# Reading a Minibinder Interface, Side Chain by Side Chain

The target is a nucleotidyltransferase domain-containing protein from a Patescibacteria bacterium, and the binder is a 65-residue minibinder. Every structure and outcome here is a computed prediction, with no binding measured.

Target sequence: MSEILTKNQLNKLCKKYHINVIYLFGSRAENKATSQSDYDFAVLLDEKVKEKEYGQYQINIISELLILIKTERIDLIILNNKKNPLLLKYNIIKQGKVLYEKNKDERVYLEVDILRRWFDWQYFEEMWGNIYIKQMAKGKIF

Starting design: MKRAEFKRTIKEEIEHVRQLKNRRVVYSDDDDDDDDDSSSSSSGSVSAHYQFLLKLLEEKLKELE

The predicted pose of the binder on its target:
Amino acid sequence: MSEILTKNQLNKLCKKYHINVIYLFGSRAENKATSQSDYDFAVLLDEKVKEKEYGQYQINIISELLILIKTERIDLIILNNKKNPLLLKYNIIKQGKVLYEKNKDERVYLEVDILRRWFDWQYFEEMWGNIYIKQMAKGKIF
Amino acid sequence: MKRAEFKRTIKEEIEHVRQLKNRRVVYSDDDDDDDDDSSSSSSGSVSAHYQFLLKLLEEKLKELE
């Protein structure tokens, strides 16, 4: 129940920067943090925020979080960025804590999409891995 | 309604994963010539993989109630 940010702080931050969802993830969310551990946040920005603006939003949100939490160690992921690795998104929704959500249904839909994509990828990797192991056992790859 | 649409989509995904789980077990048994054809026992790690996804999807569906 120790809150990193108050509900009022979260509401003000999210309205100012058009944030639909905030996650806390990484060592701080997993109770494995040390005093030197980063605060790892992930945010989903509203669709009206354009991709060319993500960098400025990231800088501004980090700056405000540094002040609010009084730390020097914040990393922020913009979930909207298509360059984010799928494994990273999966870890965020599996291990992270939801600190803020504007619309629960839209957050759930986002998470289902990430889960579906991650498990489709894992199935693909297992299929190819099984083929390789099967051929190795038959001596075809030695 | 948008919520109803999300629920329908998740239910369809759950059904799709159930079909994949059943087909995965059949293909795996056929490929390995495994005589112990208890679908849950002989392909336990594959079944556990899809069971975990199904559990997660069902939990997400419950969040939309």

The binder lays two helices against a helical part of the target. From the first, Arg3, Phe6, Ile10 and Glu13 follow the target from Asp105 to Arg116. From the second, Phe52, Leu53 and Leu56 gather around the target's Phe119, while Lys60 and Glu63 pair with its Glu111 and Arg107.

Each design is made from the best so far, called the template, and compared with it. Substitutions are always in the binder.

## 1. Arginine 3 to phenylalanine

Arg3, in the first helix, forms a salt bridge with the target's Asp105.

Q: True or false: phenylalanine here would favor binding.

A: False; it is predicted to disfavor binding. The binder has no reliable placement, perhaps because a neutral ring cannot replace the charge pair.

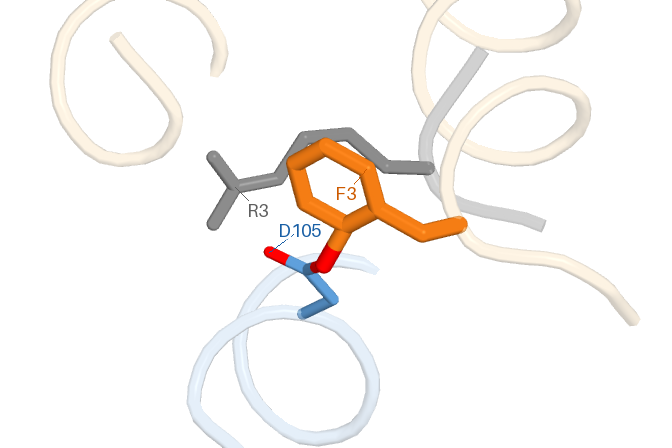
Arginine 3 to phenylalanine beside Asp105, with the old side chain gray, the new one orange and the target blue. Only one of the repeated predictions is pictured each time, with dashes for its possible hydrogen bonds; the text follows the consensus of the predictions, so the two can differ.

## 2. Threonine 9 to alanine, glutamate 63 to methionine

Thr9 grazes the target's Tyr109. Glu63, ending the second helix, pairs with the target's Arg107 and hydrogen-bonds to Lys104 through backbone.

Q: Does this pair strengthen, weaken or preserve binding?

A: Roughly preserves it, by this estimate. However, the binder sits differently and neither new residue keeps a steady contact, so the tie says little about the original interface. The template stays.

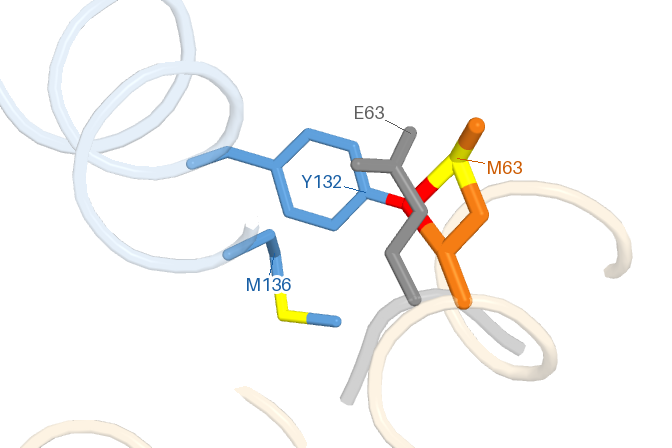
Glutamate 63 to methionine with the target's Tyr132 and Met136, the old binder laid onto the new pose.

## 3. Phenylalanine 52 to tryptophan, glutamate 63 to leucine

Phe52, in the second helix, rests against the target's Lys94 and Phe119. Glu63 pairs with its Arg107.

Q: Is this combination harmful or helpful?

A: Harmful, the prediction suggests, and the binder's position becomes uncertain. Either the larger ring or the missing salt bridge could be responsible.

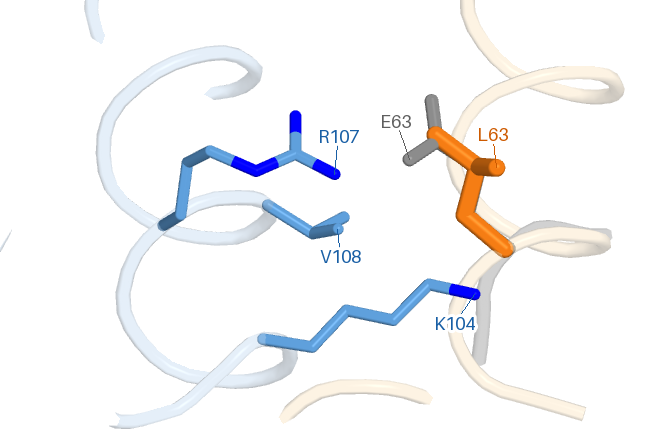
Glutamate 63 to leucine, laid onto the earlier pose near the target's Lys104, Arg107 and Val108.

## 4. Phenylalanine 6 to arginine, arginine 24 to phenylalanine

Phe6 lies against the target's Asp105, Glu106 and Tyr109. Arg24, far along the same helix, brushes its Tyr123.

Q: True or false: this exchange would favor binding.

A: False; weaker binding is expected, with no dependable pose. Losing nonpolar packing at position 6 is a plausible cause, though the substitutions cannot be separated.

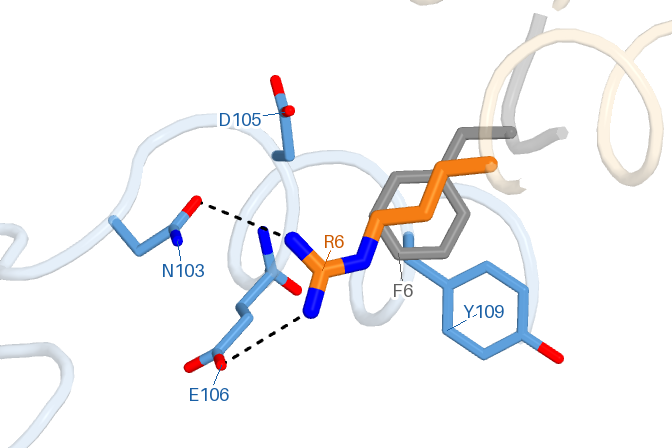
Phenylalanine 6 to arginine near the target's Asp105, Glu106 and Tyr109.

## 5. Lysine 60 to arginine

Lys60, in the second helix, pairs with the target's Glu111 and touches Val108, Val112 and Leu115, close to the like-charged Arg107.

Q: What is the best estimate of arginine's effect on binding?

A: Stronger binding, by this estimate, and the design becomes the template. Arg60 keeps the salt bridge and valine contacts and adds a hydrogen bond to the backbone of the target's Ile93. Its longer, forked side chain probably lets it serve both polar partners. The target's Phe119 also trades the binder's Phe52 and Leu56 for Val17 and Leu20.

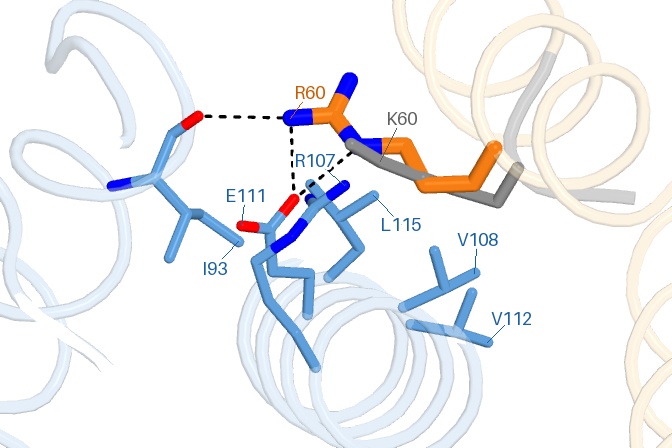
Lysine 60 to arginine among the target's Ile93, Val108, Glu111 and Val112.

## 6. Arginine 24 to leucine

In this template, Arg24 forms a salt bridge with the target's Glu126.

Q: Is leucine harmful or helpful?

A: Neither, as modelled, so Arg24 stays. Leu24 leans on the target's Tyr123 instead, and that nonpolar contact may offset the lost charge pair.

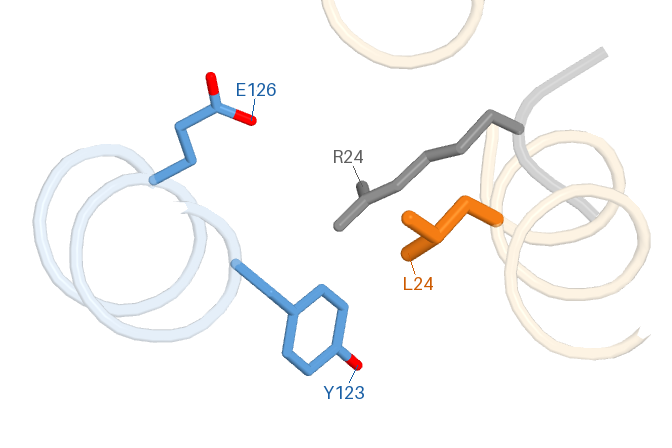
Arginine 24 to leucine near the target's Tyr123 and Glu126.

## 7. Arginine 60 to phenylalanine

Arg60 links the target's Ile93 backbone and Glu111 while lying against Val108 and Val112.

Q: True or false: an aromatic ring here would favor binding.

A: False; predicted binding falls. The binder moves, bringing Phe60 against the target's Phe124 and Met127. The ring can make neither of arginine's polar bonds, which likely help fix the pose.

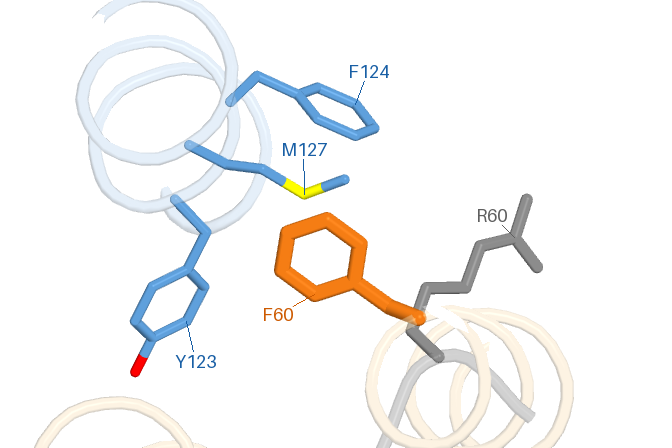
Arginine 60 to phenylalanine with the target's Phe124 and Met127, the old binder laid onto the new pose.

## 8. Leucine 56 to serine, arginine 60 to glutamate

Leu56 touches the target's Leu115, one helical turn from where Arg60 meets its Glu111.

Q: Do these substitutions strengthen, weaken or preserve binding?

A: They weaken it, by this estimate, and the pose is unresolved. Glutamate would face a like charge and serine offers little nonpolar surface, so both are suspects.

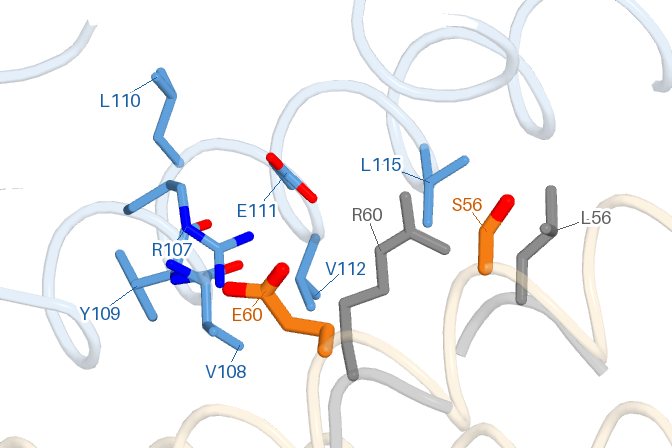
Arginine 60 to glutamate and leucine 56 to serine, laid onto the earlier pose near the target's Glu111 and Leu115.

## 9. Phenylalanine 6 to histidine, threonine 9 to alanine

Both residues rest on the target's Tyr109, and Phe6 also meets Asp105.

Q: Is this pair harmful or helpful?

A: Harmful, according to the prediction. His6 keeps those neighbors and adds Glu106, but Ala9 hardly reaches Tyr109, and the binder's Val17 and Leu20 leave the target's Phe119. A more polar ring and a smaller neighbor may together loosen the first helix.

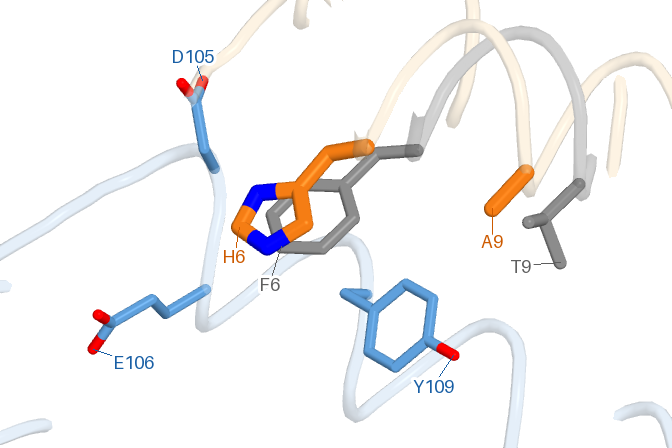
Phenylalanine 6 to histidine and threonine 9 to alanine near the target's Asp105, Glu106 and Tyr109.

## 10. Lysine 2 to threonine, valine 46 to phenylalanine

Lys2, just before the first helix, pairs with the target's Glu106. Val46, in the second, touches its Glu126.

Q: True or false: these substitutions would favor binding.

A: False; predicted binding is about unchanged, and neither is kept. Phe46 still meets Glu126, while the salt bridges from positions 2 and 24 disappear. Those outlying pairs seem dispensable here.

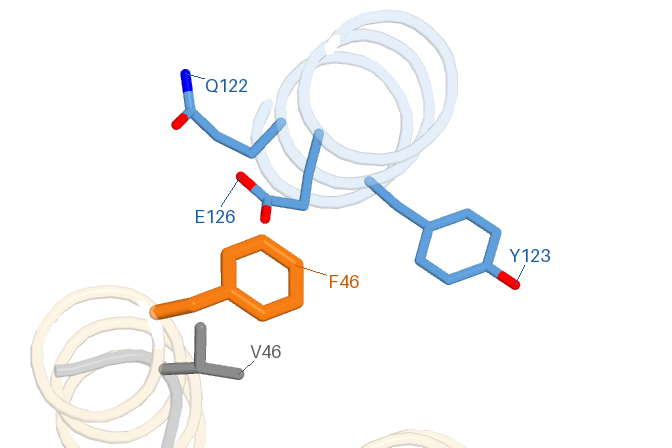
Valine 46 to phenylalanine near the target's Gln122, Tyr123 and Glu126.

## 11. Glutamate 63 to aspartate

Glu63 pairs with the target's Arg107 and touches Val108, near the like-charged Glu111.

Q: Does the shorter acid strengthen, weaken or preserve binding?

A: Weakens it, by this estimate, leaving no trustworthy pose. The charge is the same, so reach may matter in this binding mode, as may aspartate's poorer fit in helices.

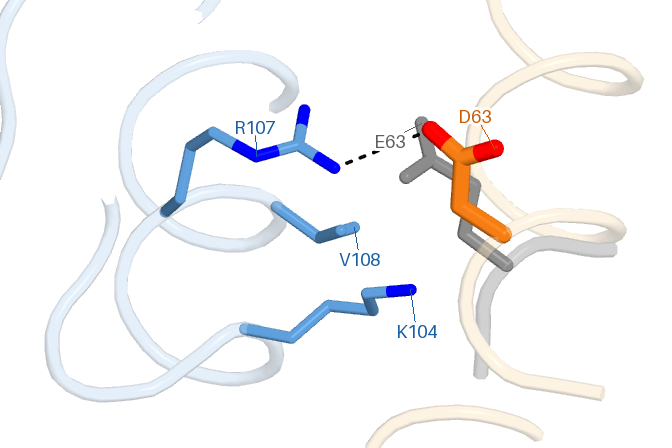
Glutamate 63 to aspartate near the target's Lys104, Arg107 and Val108.

## 12. Lysine 2 to arginine, arginine 3 to tyrosine

Lys2 and Arg3 form salt bridges with the target's Glu106 and Asp105, respectively.

Q: Is this combination harmful or helpful?

A: Very harmful, in the prediction, and the binder finds no clear seat. Design 1 also put a ring at position 3, which casts suspicion on losing Arg3, though Arg2 may contribute.

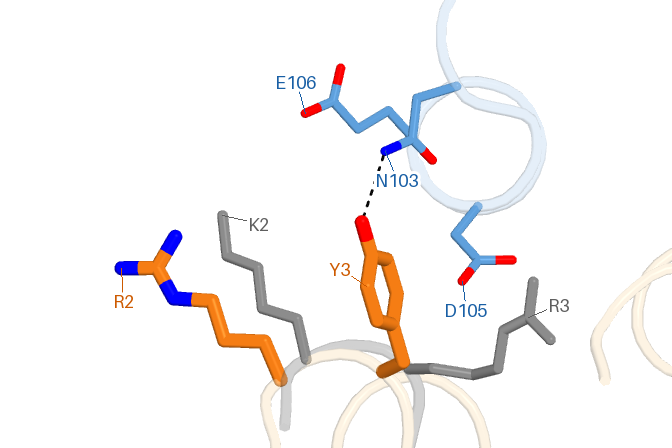
Arginine 3 to tyrosine and lysine 2 to arginine near the target's Asp105 and Glu106.

## 13. Valine 17 to isoleucine, phenylalanine 52 to glutamate

Val17, in the first helix, touches the target's Phe119. Phe52 lies against its Lys94.

Q: True or false: this pair would favor binding.

A: True, as computed, and both enter the template. Glu52 forms a salt bridge with Lys94 and a hydrogen bond with the target's Tyr90, polar partners that plausibly suit an acid better than a ring. Ile17 stays on Phe119, joined by the binder's His16, and Thr9 hydrogen-bonds to the target's Arg116. Neither substitution can claim the gain alone.

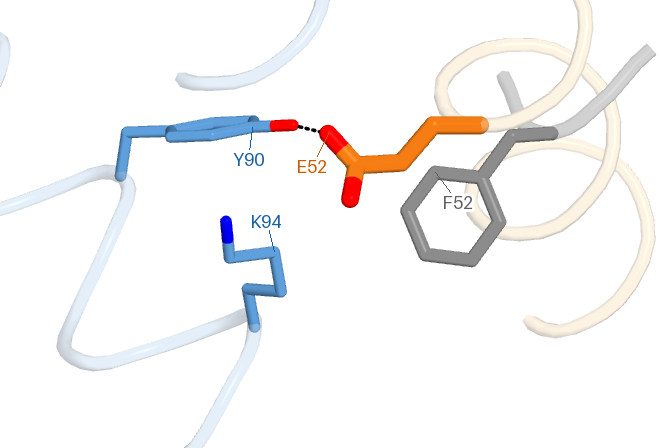
Phenylalanine 52 to glutamate beside the target's Tyr90 and Lys94.

## 14. Leucine 57 to isoleucine

Leu57, in the second helix, sits against the target's Leu115.

Q: Does its isomer strengthen, weaken or preserve binding?

A: Weakens it, by this estimate. Ile57 still touches Leu115, but despite gains elsewhere, the binder's His16 and Leu20 leave the target's Phe119 and Thr9 loses its hydrogen bond. Branching nearer the backbone may shift how the helices sit.

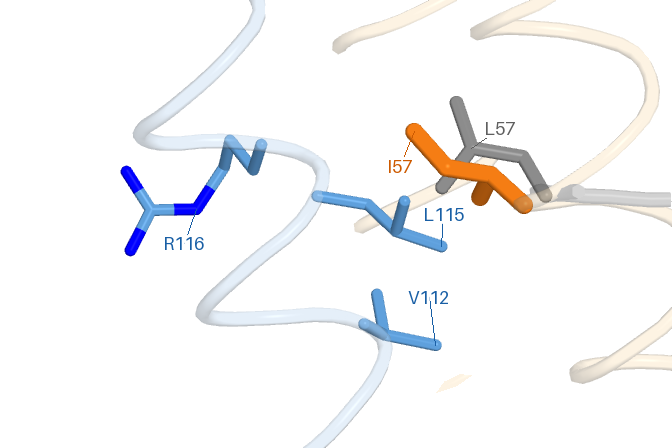
Leucine 57 to isoleucine near the target's Val112, Leu115 and Arg116.

## 15. Phenylalanine 6 to leucine

Phe6 now contacts the target's Tyr109 and Val112.

Q: Is leucine harmful or helpful?

A: Helpful, the prediction says, making this the template. Leu6 nestles among the target's Asp105, Val108 and Tyr109. The binder's Met1 gains Tyr109 and Leu57 gains Val112, although other contacts go, including Thr9's hydrogen bond. A smaller side chain that remains nonpolar seems to fit better.

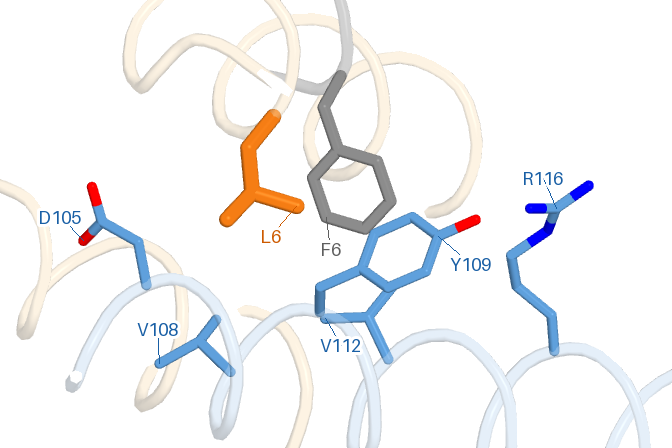
Phenylalanine 6 to leucine among the target's Asp105, Val108, Tyr109 and Val112.

## 16. Lysine 21 to alanine

Lys21, in the first helix, has no lasting contact with the target.

Q: True or false: alanine would favor binding.

A: False; binding is expected to stay about the same. Ala21 also makes no steady contact, which likely explains the indifference. The template stands.

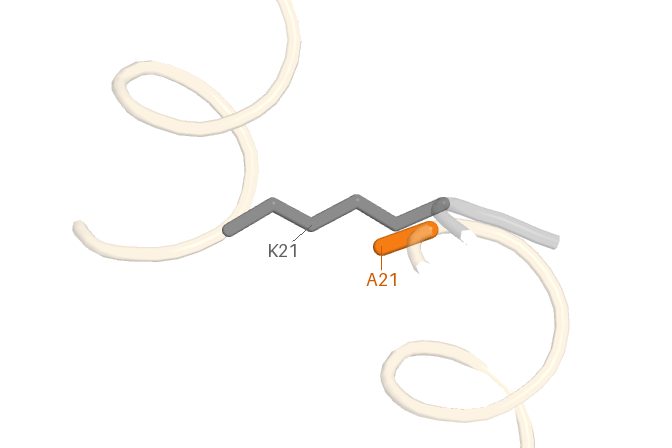
Lysine 21 to alanine, with no target residue close enough to draw.

## 17. Valine 46 to methionine

Val46 rests against the target's Glu126.

Q: Does methionine strengthen, weaken or preserve binding?

A: Preserves it, by this estimate, and valine stays. Met46 keeps the same partner, while the binder's Leu53 loses the target's Leu115. As with phenylalanine, extra nonpolar bulk seems to offer little beside an acid.

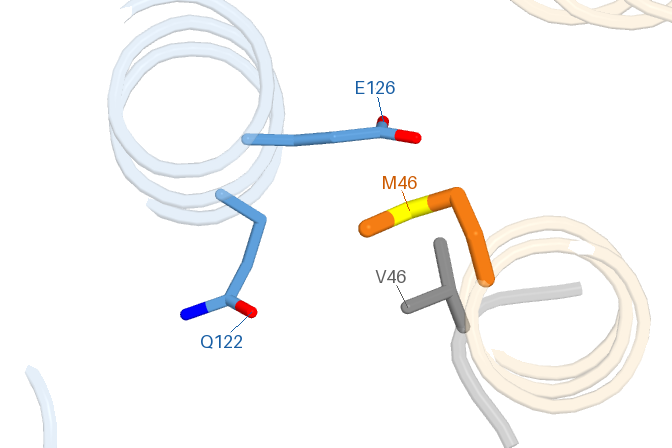
Valine 46 to methionine near the target's Gln122 and Glu126.

## 18. Isoleucine 10 to alanine, glutamate 13 to arginine

Ile10 covers the target's Val112. Glu13 pairs with its Arg116, close to the like-charged Asp120.

Q: Is this pair harmful or helpful?

A: Very harmful, as modelled. Ala10 scarcely reaches Val112, and Arg13 gains a salt bridge with Asp120 but faces the positive Arg116. The binder's Leu6 also loses Asp105 and Val108. Lost packing and repulsion could both contribute.

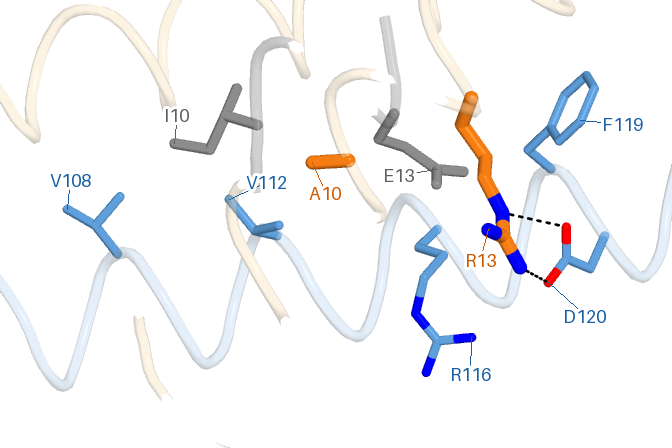
Glutamate 13 to arginine and isoleucine 10 to alanine near the target's Val112, Arg116 and Asp120.

## 19. Serine 42 to histidine, histidine 49 to lysine

In the second helix, Ser42 has no consistent partner and His49 skims the target's Gln122.

Q: True or false: these substitutions would favor binding.

A: False; predicted binding is little affected, so neither is kept. His42 grazes the target's Asn130 and Lys49 hydrogen-bonds to Gln122, contacts perhaps too exposed to add much.

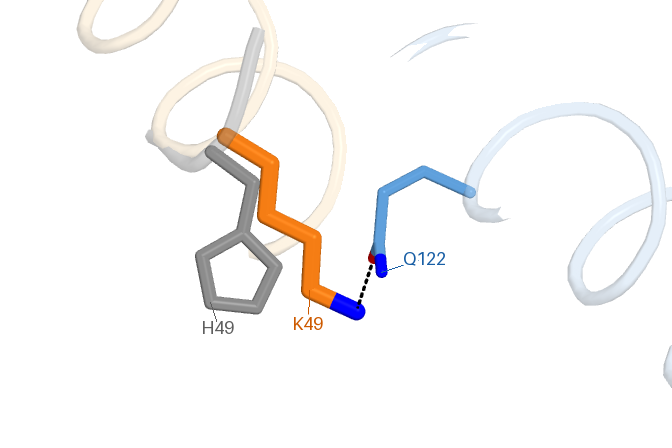
Histidine 49 to lysine beside the target's Gln122.

## What this target wants

Design 15 is the best overall, carrying Leu6, Ile17, Glu52 and Arg60. Its interface is modelled with confidence, and its predicted binding is far better than the starting design's.

Final sequence: MKRAELKRTIKEEIEHIRQLKNRRVVYSDDDDDDDDDSSSSSSGSVSAHYQELLKLLEERLKELE

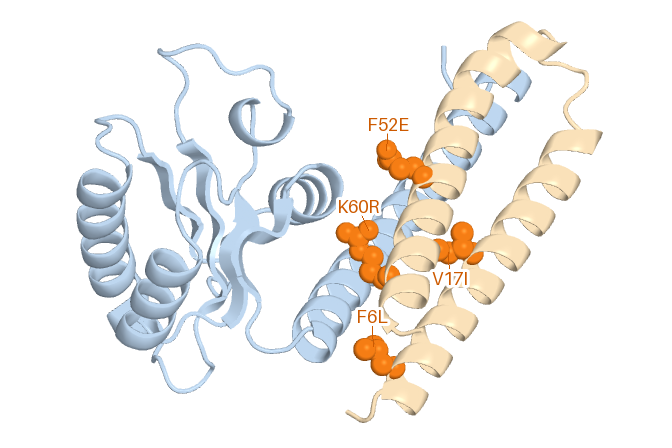
The final complex, with the target pale blue, the binder pale orange and side chains that differ from the start as orange spheres.

The predictions favor aliphatic side chains along the target's nonpolar strip of Val108, Tyr109, Val112, Leu115 and Phe119. The binder supplies Leu6, Ile10, Ile17 and Leu20 from one helix, and Leu53, Leu56, Leu57 and Leu64 from the other. Shape matters: leucine is preferred to phenylalanine at 6 and to isoleucine at 57.

Around that strip, they favor matched charges. The clearest cases are the binder's Arg3 for the target's Asp105, and Arg60 for Glu111 and the Ile93 backbone. Glutamates at 13, 52 and 63 meet the target's Arg116, Lys94 and Arg107, though the support at 13 and 52 comes from paired substitutions. Positions 21, 24, 42, 46 and 49 appear more forgiving.

The predictions argue against rings at 3 or 60 and a shorter acid at 63. With less certainty, they also discourage polar residues at 6, shrinking 10 or 56, and reversing the charge at 13 or 60.